A binder for this site on the RsbT co-antagonist protein RsbRD N-terminal domain-containing protein, from bacteria, faced a mixed chemical problem. Exposed leucines and a tryptophan lay among charged helical side chains and beside an acidic loop, so covering the nonpolar surface also meant accommodating its polar neighbours. All structures and mutational effects described here were inferred from computational predictions, and none was measured.

Target sequence: MIVTTRLVRLIETHAAPLTERLAGRLRTDPRTAAYRRLDDREIRSRTERVYRNLGLWLDQASDERVEAEYLQLGRERRRGGIPLSHVVAALLLTRRTLWEFVESEAAGDTALDLRQQLDLELLVVRFFDRAIYHTIRGYEAA

Starting binder sequence: SREEFEAVRRAGEARMEAALRLRRRRRGGVDTEEEREYQRRKRRRFERVAEELAGIYAATGDLALVADALSAFYILLRLNL

Computed backbone of the complex, before any changes:
Amino acid sequence: MIVTTRLVRLIETHAAPLTERLAGRLRTDPRTAAYRRLDDREIRSRTERVYRNLGLWLDQASDERVEAEYLQLGRERRRGGIPLSHVVAALLLTRRTLWEFVESEAAGDTALDLRQQLDLELLVVRFFDRAIYHTIRGYEAA
Amino acid sequence: SREEFEAVRRAGEARMEAALRLRRRRRGGVDTEEEREYQRRKRRRFERVAEELAGIYAATGDLALVADALSAFYILLRLNL
């Protein structure tokens, strides 16, 4: 159901500045301190892919792709020696950065705008719940 | 009635204020300028939404629509504590 298309497009067109902000947070936040050891270019590429293609990732038709992507992420972070709590914190910061942008850039203050934002938030929660679950699965299996 | 609308509006505002207090507590209770600006934005958004809902209610009498919209406002706050 595409009730949040405007907000999704807004996020996607701002993927680069969102990525820059998240990358800075990952480097400085104590909960993700281990991310300083990771290749910055790879972190930025992965993050930007999420923001730039948000509508794709939120679509239930992408569920198998989400599973595969985050299983692989979990394996990679385990092999890289990144503590699991830092990996989860990074996913939570990815969502937080997105929500702060929506809060600051949300257009309109109508009942319809609230419904659209709520619909988006619920889709994003579902996506990150699955991303975290499969990241943990990949981490455990490595 | 107008009294019913005002009761629903007042309840929604109280829920918003409770959520904002919880947010402050979770962030250490210190009012940074960033946190004060966040709260001002939320209150302004609530006022604008409530004004629109008052107009809709005056035109339609649909109290359920008013309650649903204010509940959505509250849920958004709780998801982002």

Residues numbered up to 81 belong to the binder, and those from 96 onward to the target. Initially, the binder's second helix faced the target's Glu103 and the loop around Asp109, while its third lay against Leu114, Leu118 and Glu121. Each round mutated the best design so far, termed the baseline.

In round 1, p.Val49Ile with p.Glu52Asn, both in the second helix, was predicted to enhance affinity. Ile49 kept the valine's contacts with the target's Asp109 and Leu114. Glu52 had rested on Thr110 and hydrogen-bonded to the Ala111 backbone, whereas Asn52 bonded to the Asp109 backbone; binder Ala69 also gained contact with Ala111. Added nonpolar bulk and less negative charge beside the acidic loop may both have helped. The pair entered the baseline.

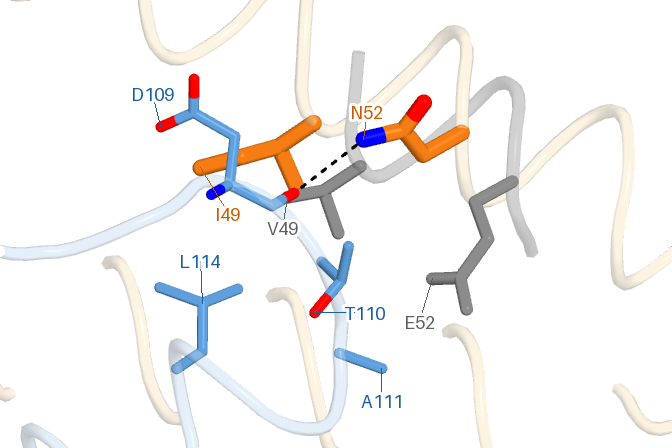
The mutations p.Val49Ile and p.Glu52Asn are shown near Asp109, Thr110, Ala111 and Leu114, with old side chains gray, new ones orange and target residues blue. The close-ups each come from a single predicted structure, whose polar contacts are dashed; the text counts only contacts that most of the models share.

Round 2 combined p.Arg27Glu with p.Arg45Tyr, and predicted binding moved sharply downward. Arg27, in the first helix, had been near the target's like-charged Arg96. Arg45 had formed a salt bridge with Asp109 and hydrogen bonds to Gln117 and the Gly108 backbone, a network that tyrosine was unlikely to reproduce. The variant could not be placed reliably, so its contacts were unknown.

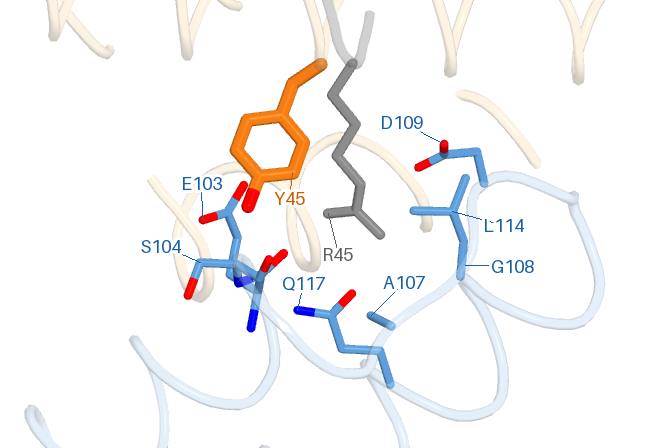
The mutation p.Arg45Tyr is overlaid on the earlier pose near target Gly108, Asp109 and Gln117.

The affinity computed for p.Ile49Glu with p.Leu79Tyr, in round 3, trailed the baseline's by far, and the binding geometry became uncertain. Glutamate probably suited Ile49's place against the target's Asp109 and Leu114 poorly, although replacing Leu79 with a larger ring beside Trp99 may also have contributed.

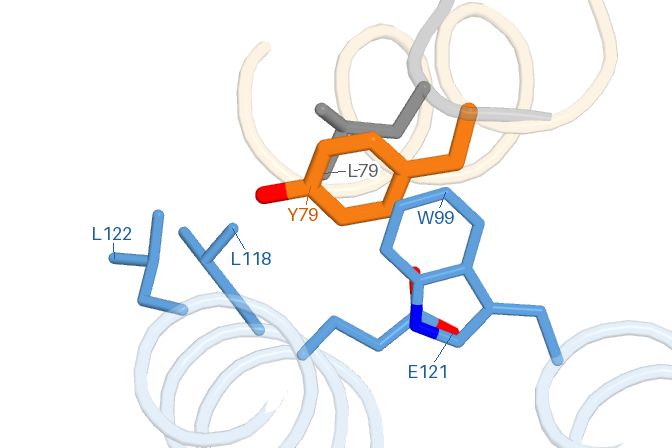
The mutation p.Leu79Tyr is superimposed on the earlier pose near target Trp99, Leu118, Glu121 and Leu122.

Round 4 evaluated p.Arg27Gly with p.Leu53Phe, a variant expected to bind much more weakly. Leu53 had only grazed the target's Ala111, and no dependable complex emerged. Phenylalanine may have crowded that edge, or glycine may have destabilised the first helix.

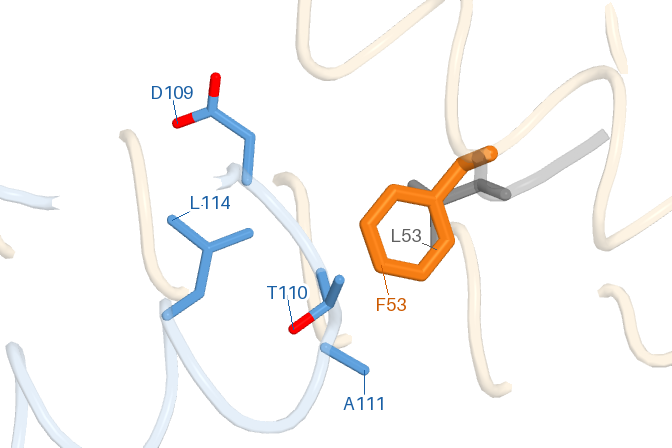
The mutation p.Leu53Phe is shown beside target Asp109, Thr110, Ala111 and Leu114.

Following p.Lys42Gln and p.Leu76Phe in round 5, predicted affinity decreased steeply, leaving the pose unresolved. Glutamine could not retain Lys42's salt bridge with the target's Glu103. Leu76, in the third helix, had nestled against Gln117, Leu118 and Glu121, where a rigid ring might not fit.

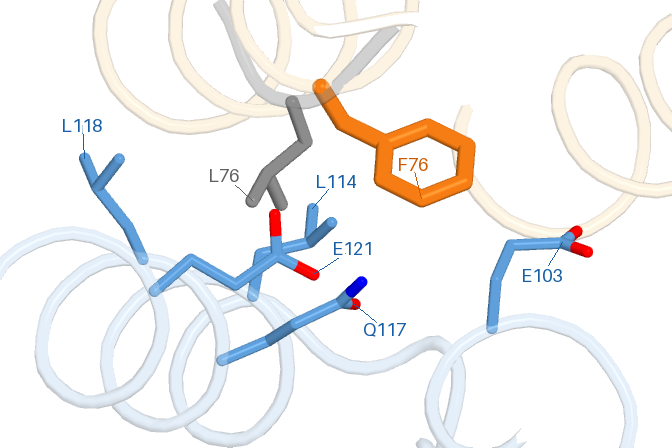
The mutation p.Leu76Phe is laid onto the earlier pose near target Gln117, Leu118 and Glu121.

In round 6, p.Leu76Phe with p.Leu79Phe was predicted to lower affinity greatly, again without a credible pose. Lys42 was intact this time, which strengthened the suspicion that aromatic bulk was unwelcome where these leucines had met the target's Leu118 and Trp99.

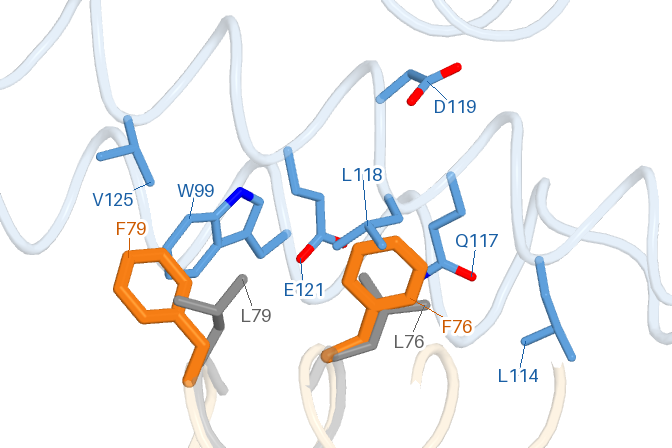
The mutations p.Leu76Phe and p.Leu79Phe are overlaid on the earlier pose near target Trp99, Gln117, Leu118 and Glu121.

For p.Ala72Ser with p.Leu79Arg, in round 7, the computed direction of binding was downward. Ser72, like the alanine, only brushed the target's Leu114 and Leu118. Arg79 exchanged leucine's contact with Trp99 for a salt bridge to Glu121; binder Asn80 gained a hydrogen bond to Trp99, and Leu76 lost contact with Glu121. The new polar interactions apparently did not repay the lost packing.

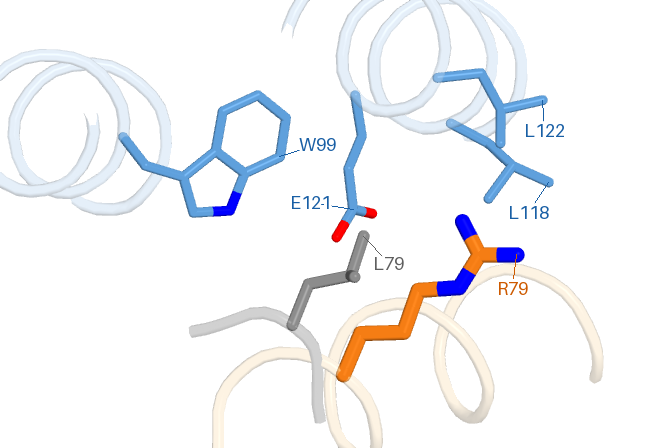
The mutation p.Leu79Arg is shown among target Trp99, Leu118, Glu121 and Leu122.

In round 8, the modelled affinity conferred by p.Ile75Val, p.Leu76Lys and p.Leu79Ile fell far short of the baseline's. The original residues had covered the target's Leu118 and Trp99. No reliable arrangement was found, plausibly because a charge had entered this nonpolar cluster while its neighbours changed shape.

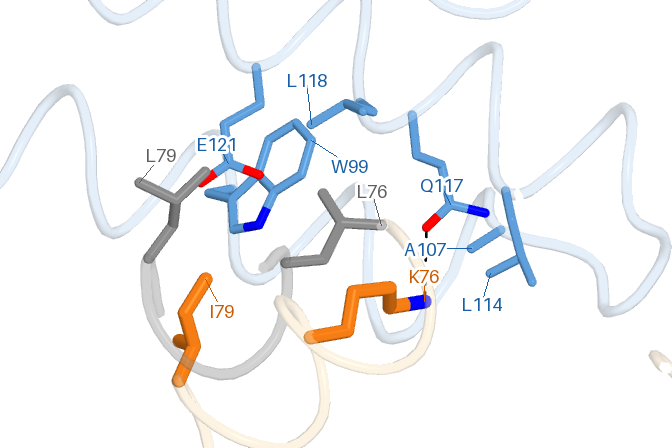
The mutations p.Leu76Lys and p.Leu79Ile are shown near target Trp99, Gln117, Leu118 and Glu121.

Round 9 tested p.Arg41Gly, p.Leu76Phe and p.Leu79Ala, giving a binder predicted to be much weaker and of uncertain placement. Arg41 had been salt-bridged to the target's Glu103, and alanine offered Trp99 less surface than leucine. Phe76 had now fared badly with three different sets of partners, though never alone.

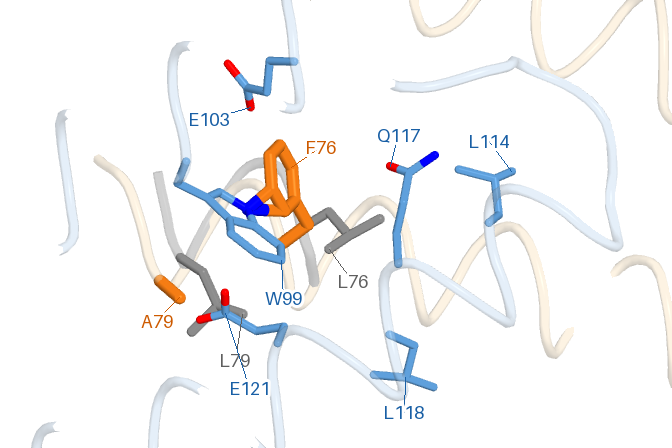
The mutations p.Leu76Phe and p.Leu79Ala are shown near target Trp99, Leu118 and Glu121.

After p.Phe73Glu and p.Leu81Ile in round 10, expected affinity dropped sharply and no convincing complex formed. Terminal Leu81 had scarcely reached the target's Arg96, whereas Phe73 had lain against Leu114. Substituting a carboxylate for that ring seemed the likelier cause.

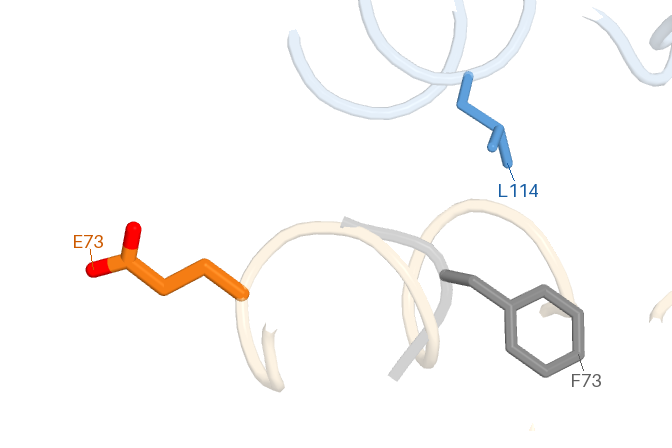
The mutation p.Phe73Glu is superimposed on the earlier pose beside target Leu114.

In round 11, p.Arg24Phe, p.Ile75Met and p.Leu81Ala were together predicted to enhance affinity. Neither residue at position 24 contacted the target consistently, and Ala81 lost leucine's marginal contact with Arg96. Met75 remained on Leu118, while binder Ala72 settled against Leu114 and Leu79 reached Leu122. Flexible methionine may have let the third helix seat better, but its contribution was not isolated. All three mutations were carried forward.

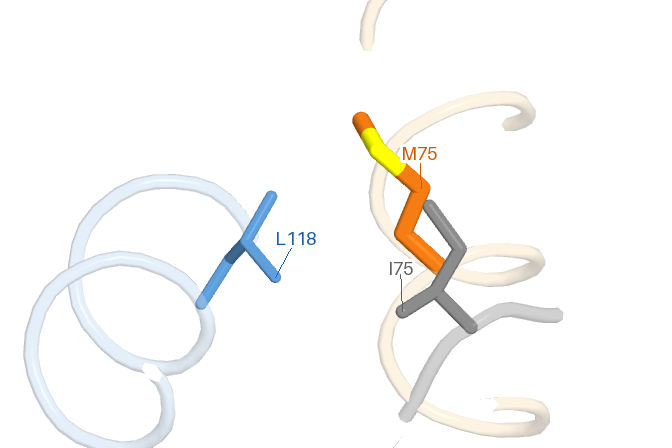
The mutation p.Ile75Met is shown beside target Leu118.

Round 12 paired p.Arg41Asn with p.Leu76Tyr, and modelled binding turned steeply downward, with no trustworthy pose. Arg41 had no persistent target contact in this baseline, so suspicion fell on another aromatic ring in Leu76's place against Gln117, Leu118 and Glu121.

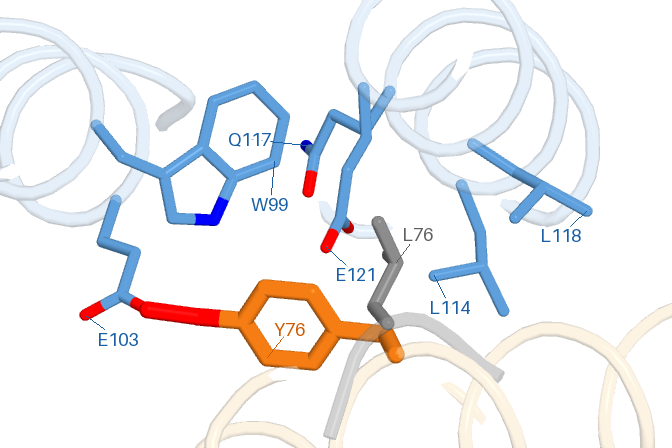
The mutation p.Leu76Tyr is shown near target Gln117, Leu118 and Glu121.

The affinity predicted for p.Phe73Glu with p.Leu76Ser, in round 13, lay far below the baseline's. Both mutations withdrew nonpolar surface from the helix carrying the target's Leu114 and Leu118, which probably explained why the binder could not be positioned reliably.

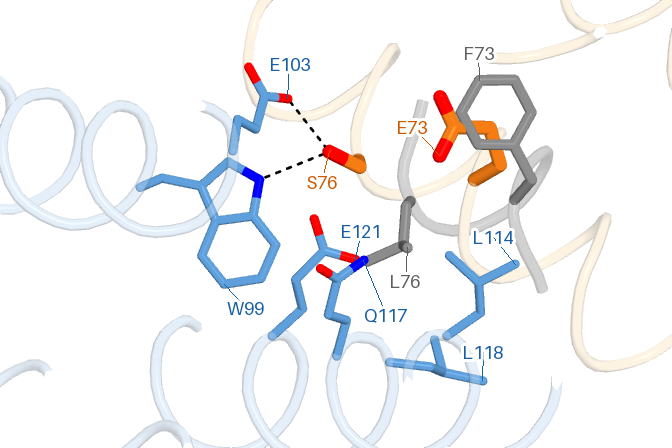
The mutations p.Leu76Ser and p.Phe73Glu are shown near target Leu114, Gln117, Leu118 and Glu121.

Round 14 evaluated p.Arg27Gln with p.Arg45Asp, a combination computed to bind far more weakly and with no settled geometry. Any relief of repulsion from the target's Arg96 was apparently outweighed by replacing Arg45's network with a negative charge near Asp109.

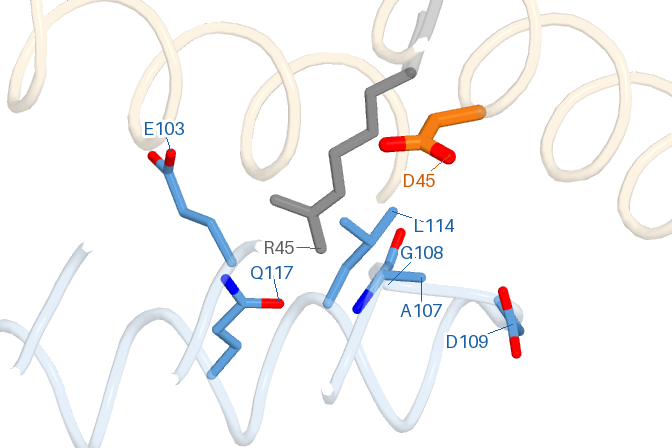
The mutation p.Arg45Asp is shown near target Gly108, Asp109 and Gln117.

Following p.Ala54Glu and p.Ala72Ile in round 15, predicted affinity increased. Position 54 made no steady contact before or after. Whereas Ala72 had packed only against the target's Leu114, Ile72 also reached Arg115 and Leu118, suggesting that it filled unused space. The gain came despite lost contacts between binder Leu65, Leu76 and Leu79 and target Ala111, Glu121 and Leu122, respectively. Both mutations joined the baseline.

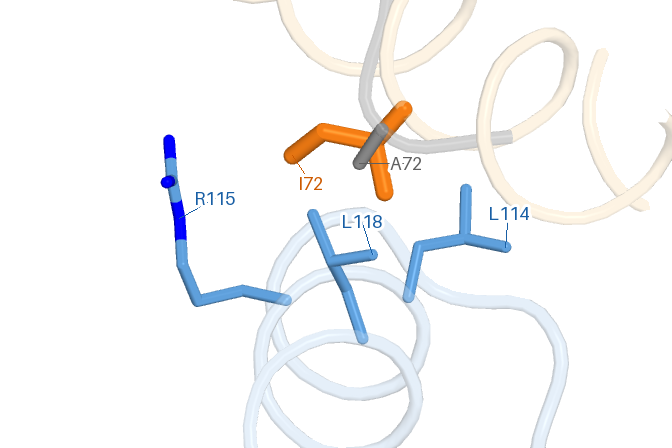
The mutation p.Ala72Ile is shown among target Leu114, Arg115 and Leu118.

In round 16, p.Asn52Glu, p.Ala59Ser and p.Ile72Ala were predicted to lower affinity greatly. Ala72 still touched the target's Leu114 and Leu118 but no longer Arg115, and position 59 stayed out of contact. Glu52 returned to Thr110 and the Ala111 backbone. Although binder Ile49 and Leu53 gained Ala111, Arg45 traded its bonds to Gly108 and Asp109 for one to the Ala106 backbone, and Lys42 stopped packing against Glu103. Both reversions may have contributed.

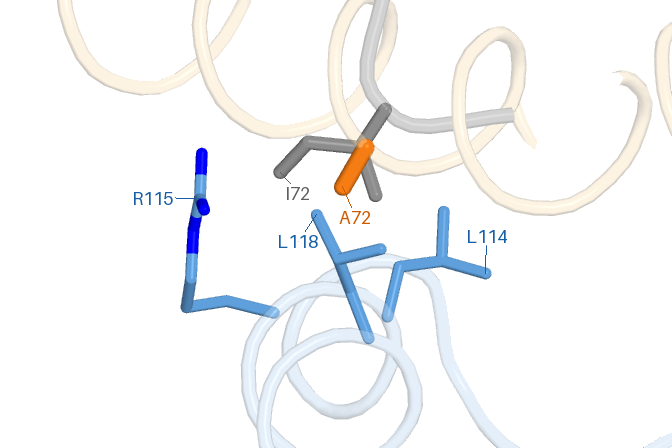
The mutation p.Ile72Ala is shown beside target Leu114, Arg115 and Leu118.

For p.Phe24Gln, p.Lys42Gln and p.Ile72Arg, in round 17, computed binding went sharply downward and the pose was indeterminate. Position 24 had lacked stable contacts, but Gln42 forfeited the charge that paired with the target's Glu103, and Arg72 put a positive charge where isoleucine had met two leucines and Arg115.

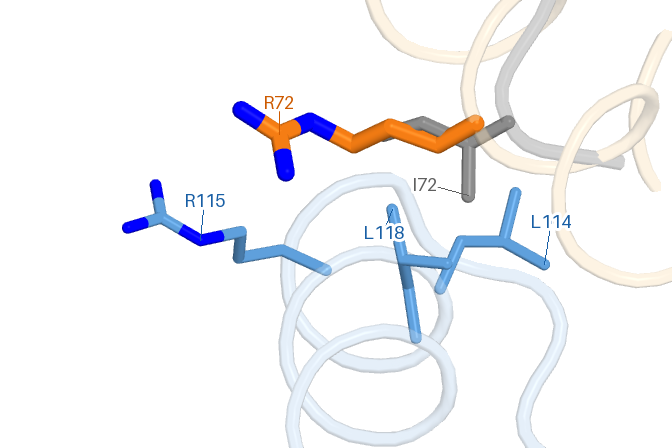
The mutation p.Ile72Arg is shown near target Leu114, Arg115 and Leu118.

The best design was therefore that of round 15, carrying p.Arg24Phe, p.Val49Ile, p.Glu52Asn, p.Ala54Glu, p.Ala72Ile, p.Ile75Met and p.Leu81Ala. Its interface was modelled with confidence, and it was predicted to bind far better than the starting design.

Final binder sequence: SREEFEAVRRAGEARMEAALRLRFRRRGGVDTEEEREYQRRKRRRFERIAENLEGIYAATGDLALVADALSIFYMLLRLNA

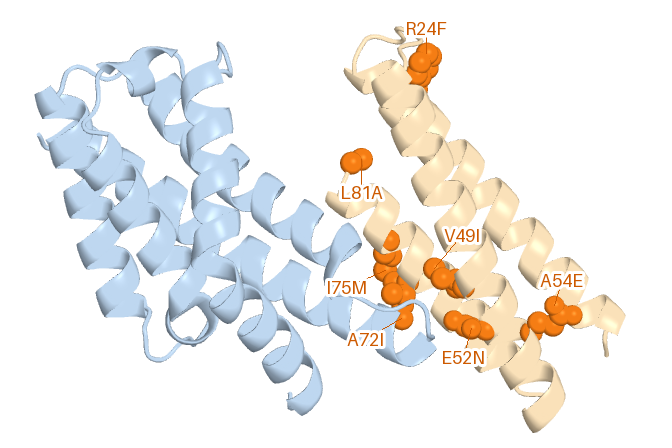
The final complex is shown with the target pale blue, the binder pale orange and side chains differing from the start as orange spheres.

Although no mutation was tested alone, the predictions favored nonpolar packing bordered by complementary polar groups. Binder Ile49, Ile72, Phe73, Met75 and Leu76 covered the target's Leu114 and Leu118, while Leu79 met Trp99 and Glu121. At the border, the preferred design placed positive side chains at 42, facing Glu103, and at 45 and 48, facing Asp109. Neutral amides at 52 and 80 bonded to the Asp109 backbone and Glu121, and the binder's terminal backbone bonded to Arg96. The predictions argued against charge at 49, 72, 73 or 76, aromatic rings at 76 or 79, a small side chain at 72, and loss of the positive charge at 42 or 45. Most consistently, they favored keeping leucine at 76 and 79, since every variant that replaced either was expected to bind more weakly.